Target, DNA damage-inducible protein I: MRIELVISRTKQLPEGAVPALEKELITRLQNQYENCNLTIRRGSQDDLSIVGAADGDKKRIQSILQETWESADDWFYAY

Starting antibody Fv (H: heavy, L: light, target residues unprefixed, each chain numbered sequentially): VH: QVQLVQSGAEVKKPGASVKVSCKAFGYNSRTGTIHWVRQAPGQGLEWVGWINIVFGYANYAQKFQGRVTMTRDTSISTAYMELSRLRSDDTAVYYCARFRYSLKALDIWGQGTMVTVSS VL: DIQMTQSPSSVSASVGDRVTIACRASESIGNNLNWYQQRPGKAPQLLIYAASNLQSGVPSRFSGSGSGTDFTLTINSLQPEDFATYYCQQKYDSPLTFGGGTKLEIK

All structures and binding effects below, however plausible, were predicted rather than measured.

## Mutant 1

Honestly, the H:G56D/H:Y57G mutant looked like a large step backward in predicted binding. In the starting design, H:Y57 rested against the target's W69, and H:G56 grazed K11. The mutant could not be placed reliably on the target, so its contacts were unknown. Stripping away the ring may have uncovered W69, and moving the glycine may have reshaped CDR-H2. The starting design remained the parent sequence.

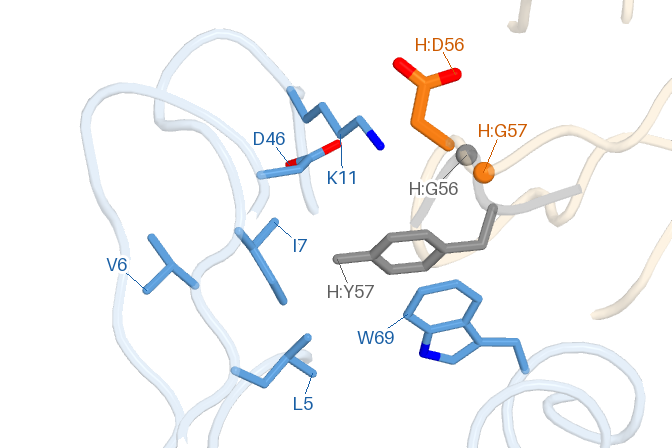
H:G56D and H:Y57G near K11, D46 and W69, with old side chains in gray, new ones in orange and target residues in blue. Dashes in these pictures mark polar contacts in a single prediction; the text goes by what most predictions agree on, which may be fewer bonds.

## Mutant 2

H:Y57S was worth a look, because on its own it impaired predicted binding. No dependable complex emerged. Serine is short and polar, so it probably could not replace the nonpolar surface that tyrosine had offered the indole of W69. The mutation was dropped.

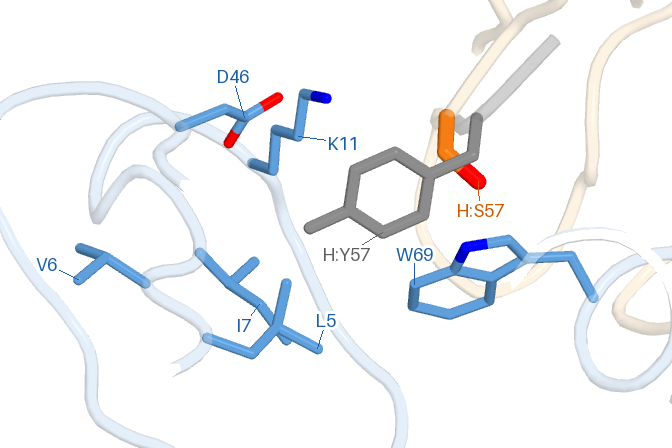
H:Y57S with the target's I7, K11, D46 and W69.

## Mutant 3

Entry for H:Y57D/H:A58Q/H:Y101K; relative to the parent sequence, computed binding deteriorated sharply. H:Y101 had lain against S71 and D74, hydrogen bonding to E67 and, through its backbone, to D73. H:Y57 had covered part of W69, while H:A58 only brushed Q66.

Lysine might seem suited to the acidic patch around H:Y101, but it lacks tyrosine's flat packing surface. With three mutations and no trustworthy bound structure, the loss of two aromatic rings was only a plausible cause. None was kept.

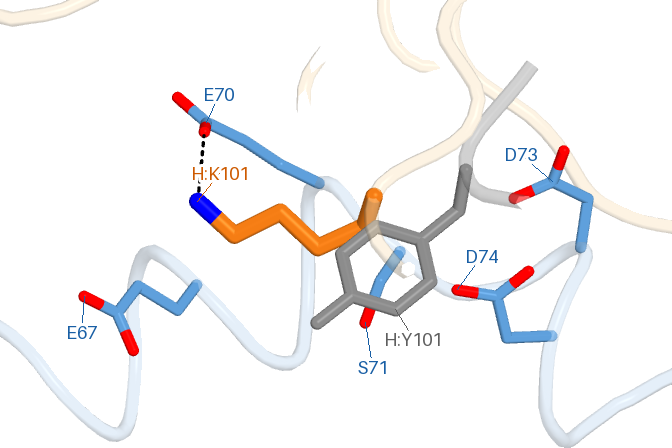
H:Y101K beside the target's E67, S71, D73 and D74.

## Mutant 4

Scoring H:T31V/H:N52F/H:V54M suggested poorer predicted binding. H:F52 touched W69 and A72 but could not form the asparagine's hydrogen bond to the W69 backbone. H:V31 kept F76 and Y77 while trading A78 for D73, and H:M54 added A17 to the existing P14 and F76 contacts.

Nearby, H:W50 lost E70, and H:F55 lost both W75 and its backbone hydrogen bond to K11. The extra bulk may have displaced CDR-H2, costing the neighbors more than the new side chains gained. The parent sequence stood.

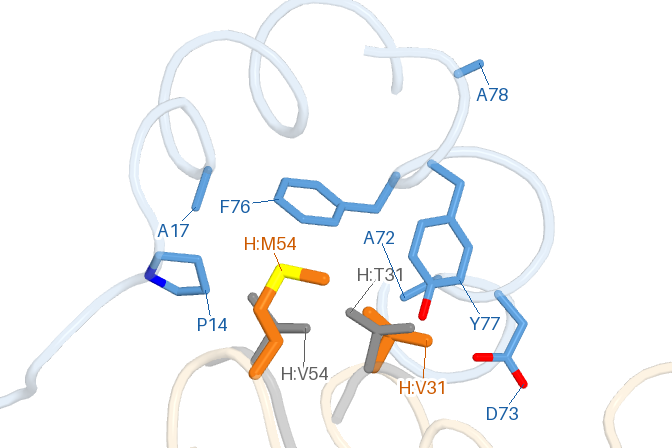
H:V54M and H:T31V among the target's P14, A17, D73, F76 and Y77.

## Mutant 5

Honestly, the H:G32H/H:Y57W/H:R100S mutant looked like a major setback in the prediction. It had no credible bound arrangement. Serine removed the charge behind the H:R100 salt bridge to D73, histidine added bulk where H:G32 had skimmed that same aspartate, and tryptophan enlarged the ring beside W69. Any of these could have contributed, and all were discarded.

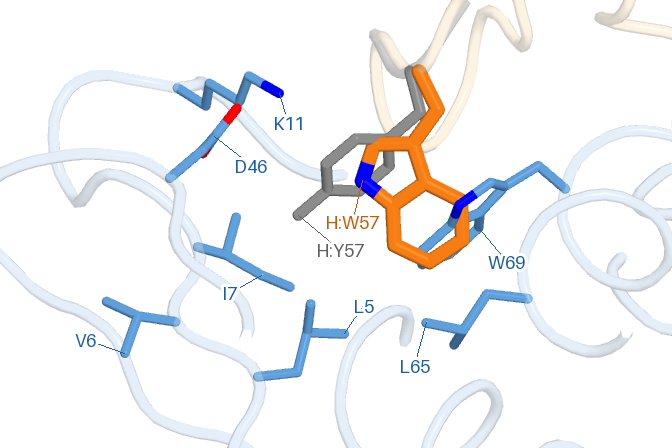
H:Y57W overlaid on the parent's pose, near the target's K11, D46, L65 and W69.

## Mutant 6

H:W50V/H:Y101H merited a look, because the pair weakened modelled binding. H:W50 had spanned Q66, W69 and E70 along a target helix, whereas valine hardly reached W69. H:H101 kept S71 and hydrogen bonded to D74, but the bonds to E67 and D73 disappeared.

Elsewhere, H:T31 and H:G32 gained hydrogen bonds to D73, and H:Y57 reached the target's L5. However, H:T31 lost F76, and H:F55 lost I7 and its K11 bond. The new contacts apparently did not make up for shrinking two broad aromatics, and neither mutation was retained.

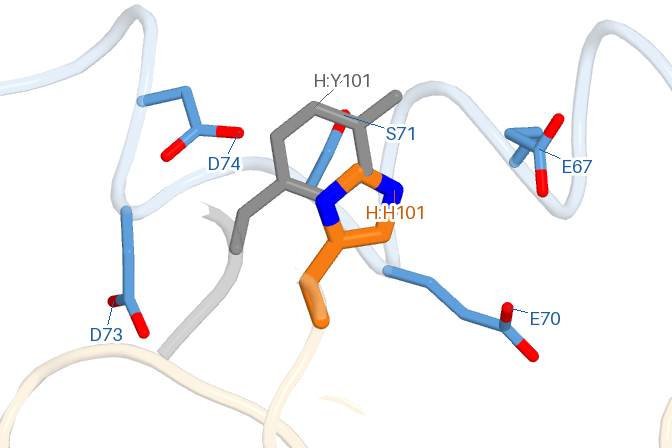
H:Y101H with the target's E67, S71, D73 and D74.

## Mutant 7

Entry for H:G32A/H:Y57F; relative to the parent sequence, predicted binding stayed about the same. Alanine settled against A72 and D73, phenylalanine kept W69 and added D46, and H:T31 lost F76. The tyrosine hydroxyl at H:57 therefore seemed dispensable, although opposing effects could have cancelled. The parent sequence was unchanged.

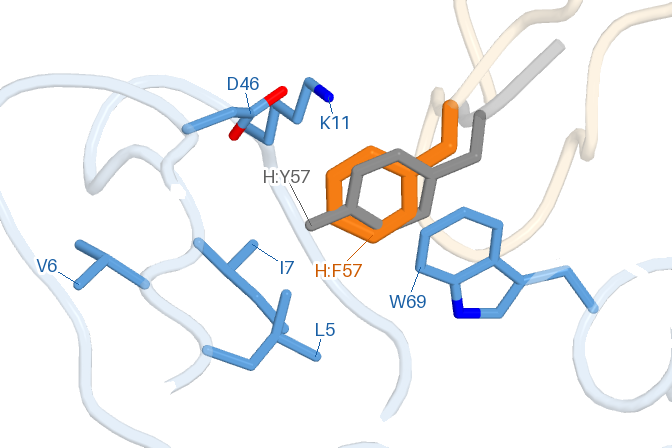
H:Y57F near the target's D46 and W69.

## Mutant 8

Scoring H:V54I/H:R100D/H:Y101R suggested far poorer computed binding. No reliable complex was obtained. Aspartate put a negative charge where H:R100 had paired with D73, probably turning attraction into repulsion, and arginine replaced the ring lying on S71 and D74. H:V54I, beside P14 and F76, was chemically milder, but its effect could not be separated. All three were set aside.

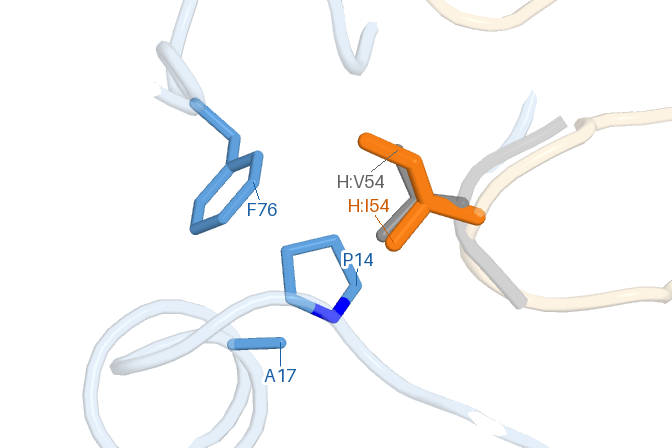
H:V54I superposed on the parent's pose, with the target's P14, A17 and F76.

## Mutant 9

Honestly, the H:T33V mutant looked like an improvement in predicted binding. Threonine had made only glancing contact with W69 and E70. Valine, similar in shape but with a methyl in place of the hydroxyl, packed against E70, perhaps suiting the nonpolar stem of that glutamate.

Along CDR-H1, H:T31 lost F76, while H:R30 gained contacts with D73 and Y77 and a hydrogen bond to the D73 backbone. Some of the benefit may thus have come from the loop resettling. H:T33V entered the parent sequence.

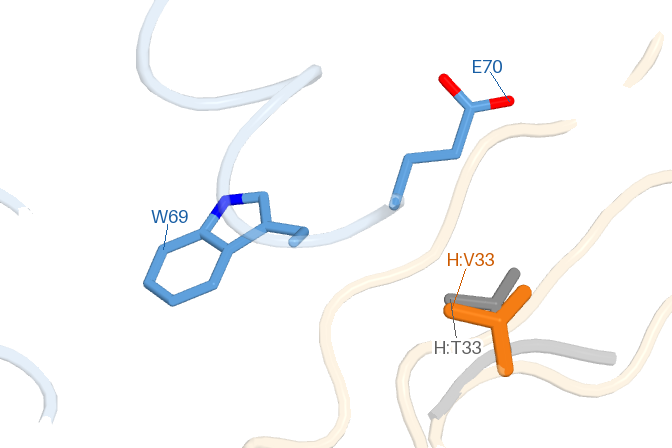
H:T33V beside the target's W69 and E70.

## Mutant 10

H:R30T was worth noting, because it reduced expected binding. The long arginine had reached D73 and Y77, whereas threonine only grazed P14 and A78 and made no bond to the D73 backbone. Also lost were a backbone hydrogen bond between H:T31 and A78, and the packing of H:V54 with Y77 and H:S77 with Y79. Arginine's reach seemed to help seat the antibody against the target's C-terminal end, and it stayed.

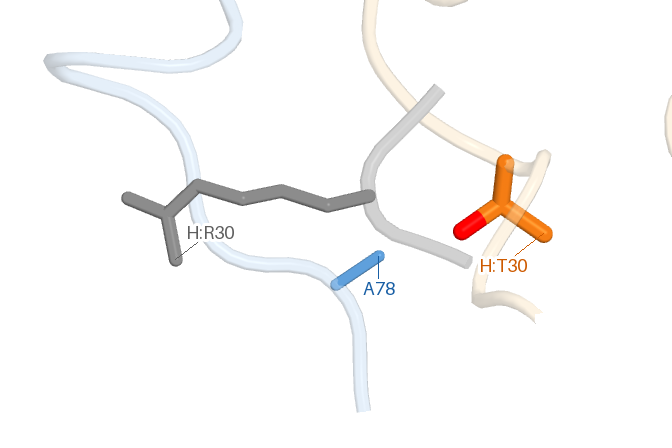
H:R30T near the target's A78, with the parent overlaid on the mutant's pose.

## Mutant 11

Entry for H:N52Y; relative to the parent sequence, modelled binding fell steeply. Asparagine had hydrogen bonded to the W69 backbone, and the tyrosine mutant found no convincing placement. Together with H:N52F in mutant 4, this suggested that the site needed a compact polar group and accommodated rings poorly. H:N52 was kept.

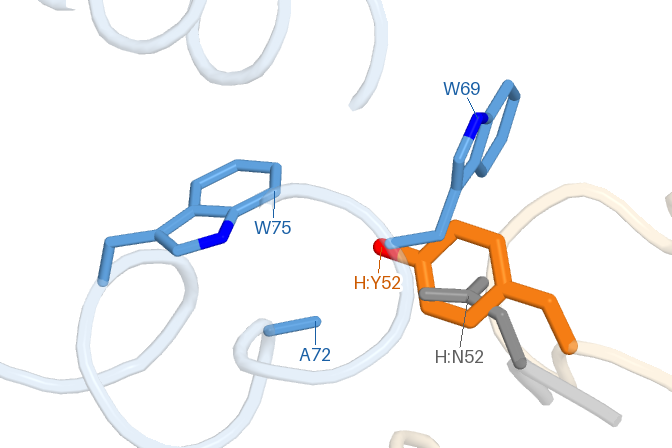
H:N52Y with the target's W69, A72 and W75.

## Mutant 12

Scoring H:V54I/H:Y57V suggested better predicted binding. H:I54 retained P14, F76 and Y77 but gave up A78, and H:V57 still met W69, so that contact did not require a ring. H:W50 gained a hydrogen bond to E70. Packing was lost between H:R30 and D73, H:S77 and Y79, and H:Y101 and E67.

These contacts did not clearly explain the gain. The branched nonpolar side chains may have fitted more snugly, but neither could be credited alone. Both joined H:T33V in the parent sequence.

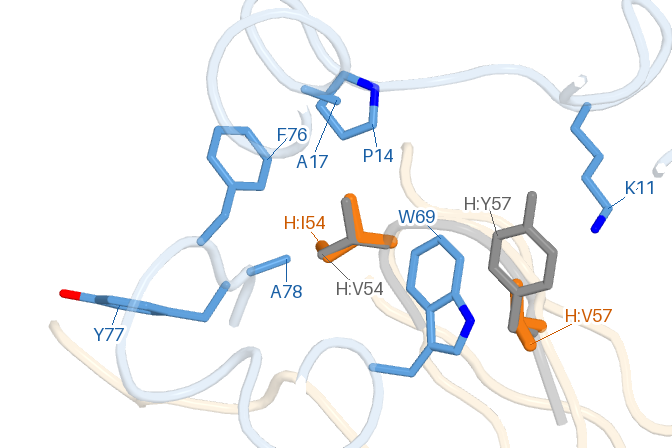
H:V54I and H:Y57V among the target's P14, W69, F76 and Y77.

## Mutant 13

Honestly, the H:S29T/H:N52G/H:G56I mutant looked like a long step backward in computed binding. Its position on the target was uncertain. H:S29 had made no lasting contact, but H:N52G removed the amide that bonded to the W69 backbone. In this parent, the H:G56 backbone bonded to K11, possibly in a conformation that isoleucine could not easily adopt. The parent sequence was retained.

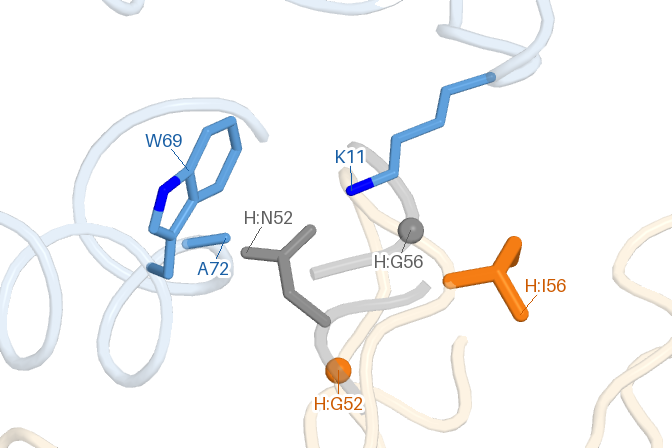
H:N52G and H:G56I near the target's K11, W69 and A72.

## Mutant 14

H:T31Y deserved a look, because it impaired predicted binding. Threonine had only brushed Y77, and tyrosine, despite its size, found no stable partner on the target. So small a change in contacts left the decline largely unexplained. The mutation was dropped.

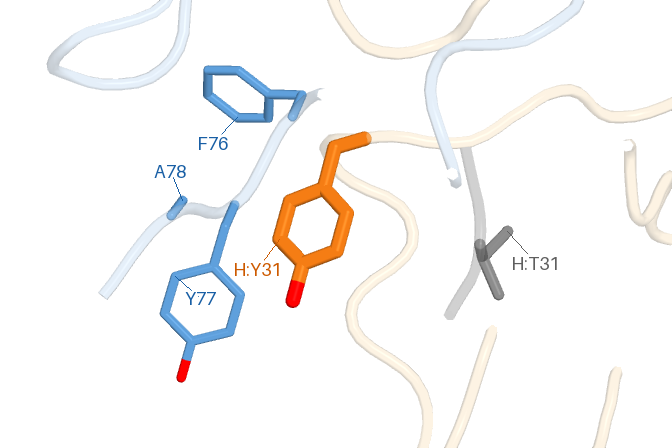
H:T31Y near the target's F76, Y77 and A78, with the parent superposed on the mutant's pose.

## Mutant 15

Entry for H:G26I/H:F55T; relative to the parent sequence, expected binding deteriorated severely. H:F55 had occupied a hydrophobic pocket formed by the target's I7, L13, A17, L21, W69 and W75, with its backbone bonded to K11. The mutant gave no dependable complex, probably because threonine was too small and polar to fill that pocket. H:G26 had no steady contact, although replacing it could also have distorted CDR-H1. Neither mutation was kept.

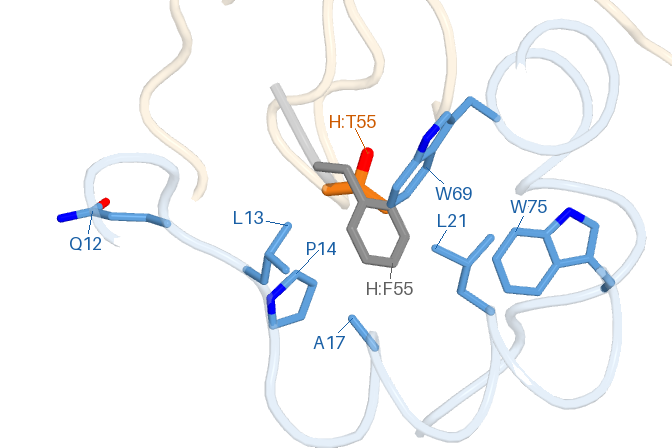
H:F55T amid the target's L13, A17, L21, W69 and W75.

## Mutant 16

Scoring H:T31V/H:G32M/L:S94Y suggested stronger modelled binding. Where glycine had skimmed the surface, H:M32 lay against A72, D73, F76 and Y79, a good match for a flexible nonpolar side chain. L:S94 had lacked a steady partner, while L:Y94 both packed against E70 and hydrogen bonded to it. H:31 remained peripheral, brushing Y79 instead of Y77.

H:R30 regained its D73 packing and added a bond to the F76 backbone, while H:W50 lost its bond to E70. The methionine and tyrosine seemed the likeliest contributors, though neither was tested alone. All three mutations were carried forward.

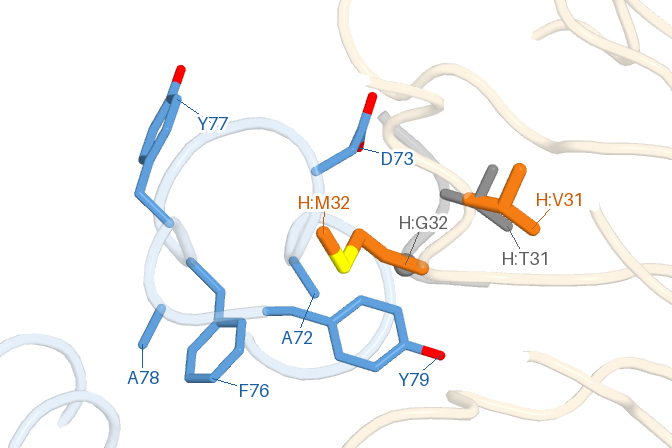
H:G32M and H:T31V with the target's A72, D73, F76, Y77 and Y79.

## What the predictions favored

The best design was mutant 16, which carried H:T31V, H:G32M, H:T33V, H:V54I, H:Y57V and L:S94Y. It was predicted to bind far better than the start, with a confidently modelled interface.

Final sequence: VH: QVQLVQSGAEVKKPGASVKVSCKAFGYNSRVMVIHWVRQAPGQGLEWVGWINIIFGVANYAQKFQGRVTMTRDTSISTAYMELSRLRSDDTAVYYCARFRYSLKALDIWGQGTMVTVSS VL: DIQMTQSPSSVSASVGDRVTIACRASESIGNNLNWYQQRPGKAPQLLIYAASNLQSGVPSRFSGSGSGTDFTLTINSLQPEDFATYYCQQKYDYPLTFGGGTKLEIK

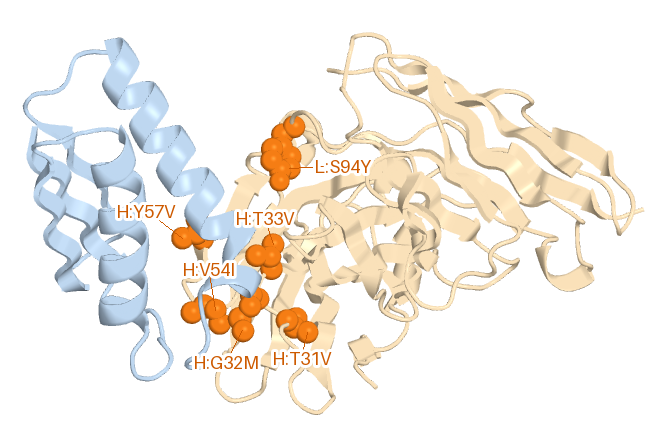
The whole final complex, with the target in pale blue, the antibody in pale orange and side chains that differ from the start as orange spheres.

On the target's hydrophobic patch, the predictions favored a phenylalanine at H:55 filling the pocket beside W69 and W75, a broad aromatic at H:50, and a compact hydrogen-bonding asparagine at H:52. Branched nonpolar residues suited H:54, against P14 and F76, and H:57, against W69.

Along the acidic helix, they favored positive charges at H:R100 and L:K91, paired with D73 and E70 respectively, and tyrosines at H:101 and L:94 that could both pack and hydrogen bond. CDR-H1 did best with a long arginine at H:30 reaching the target backbone, methionine at H:32 and valine at H:33.

Single mutants argued against tyrosine at H:31 or H:52, serine at H:57 and shortening H:R30. Combined mutants argued, less directly, against shrinking H:W50 or H:F55, replacing H:G56 or H:Y101, and removing or reversing the charge of H:R100.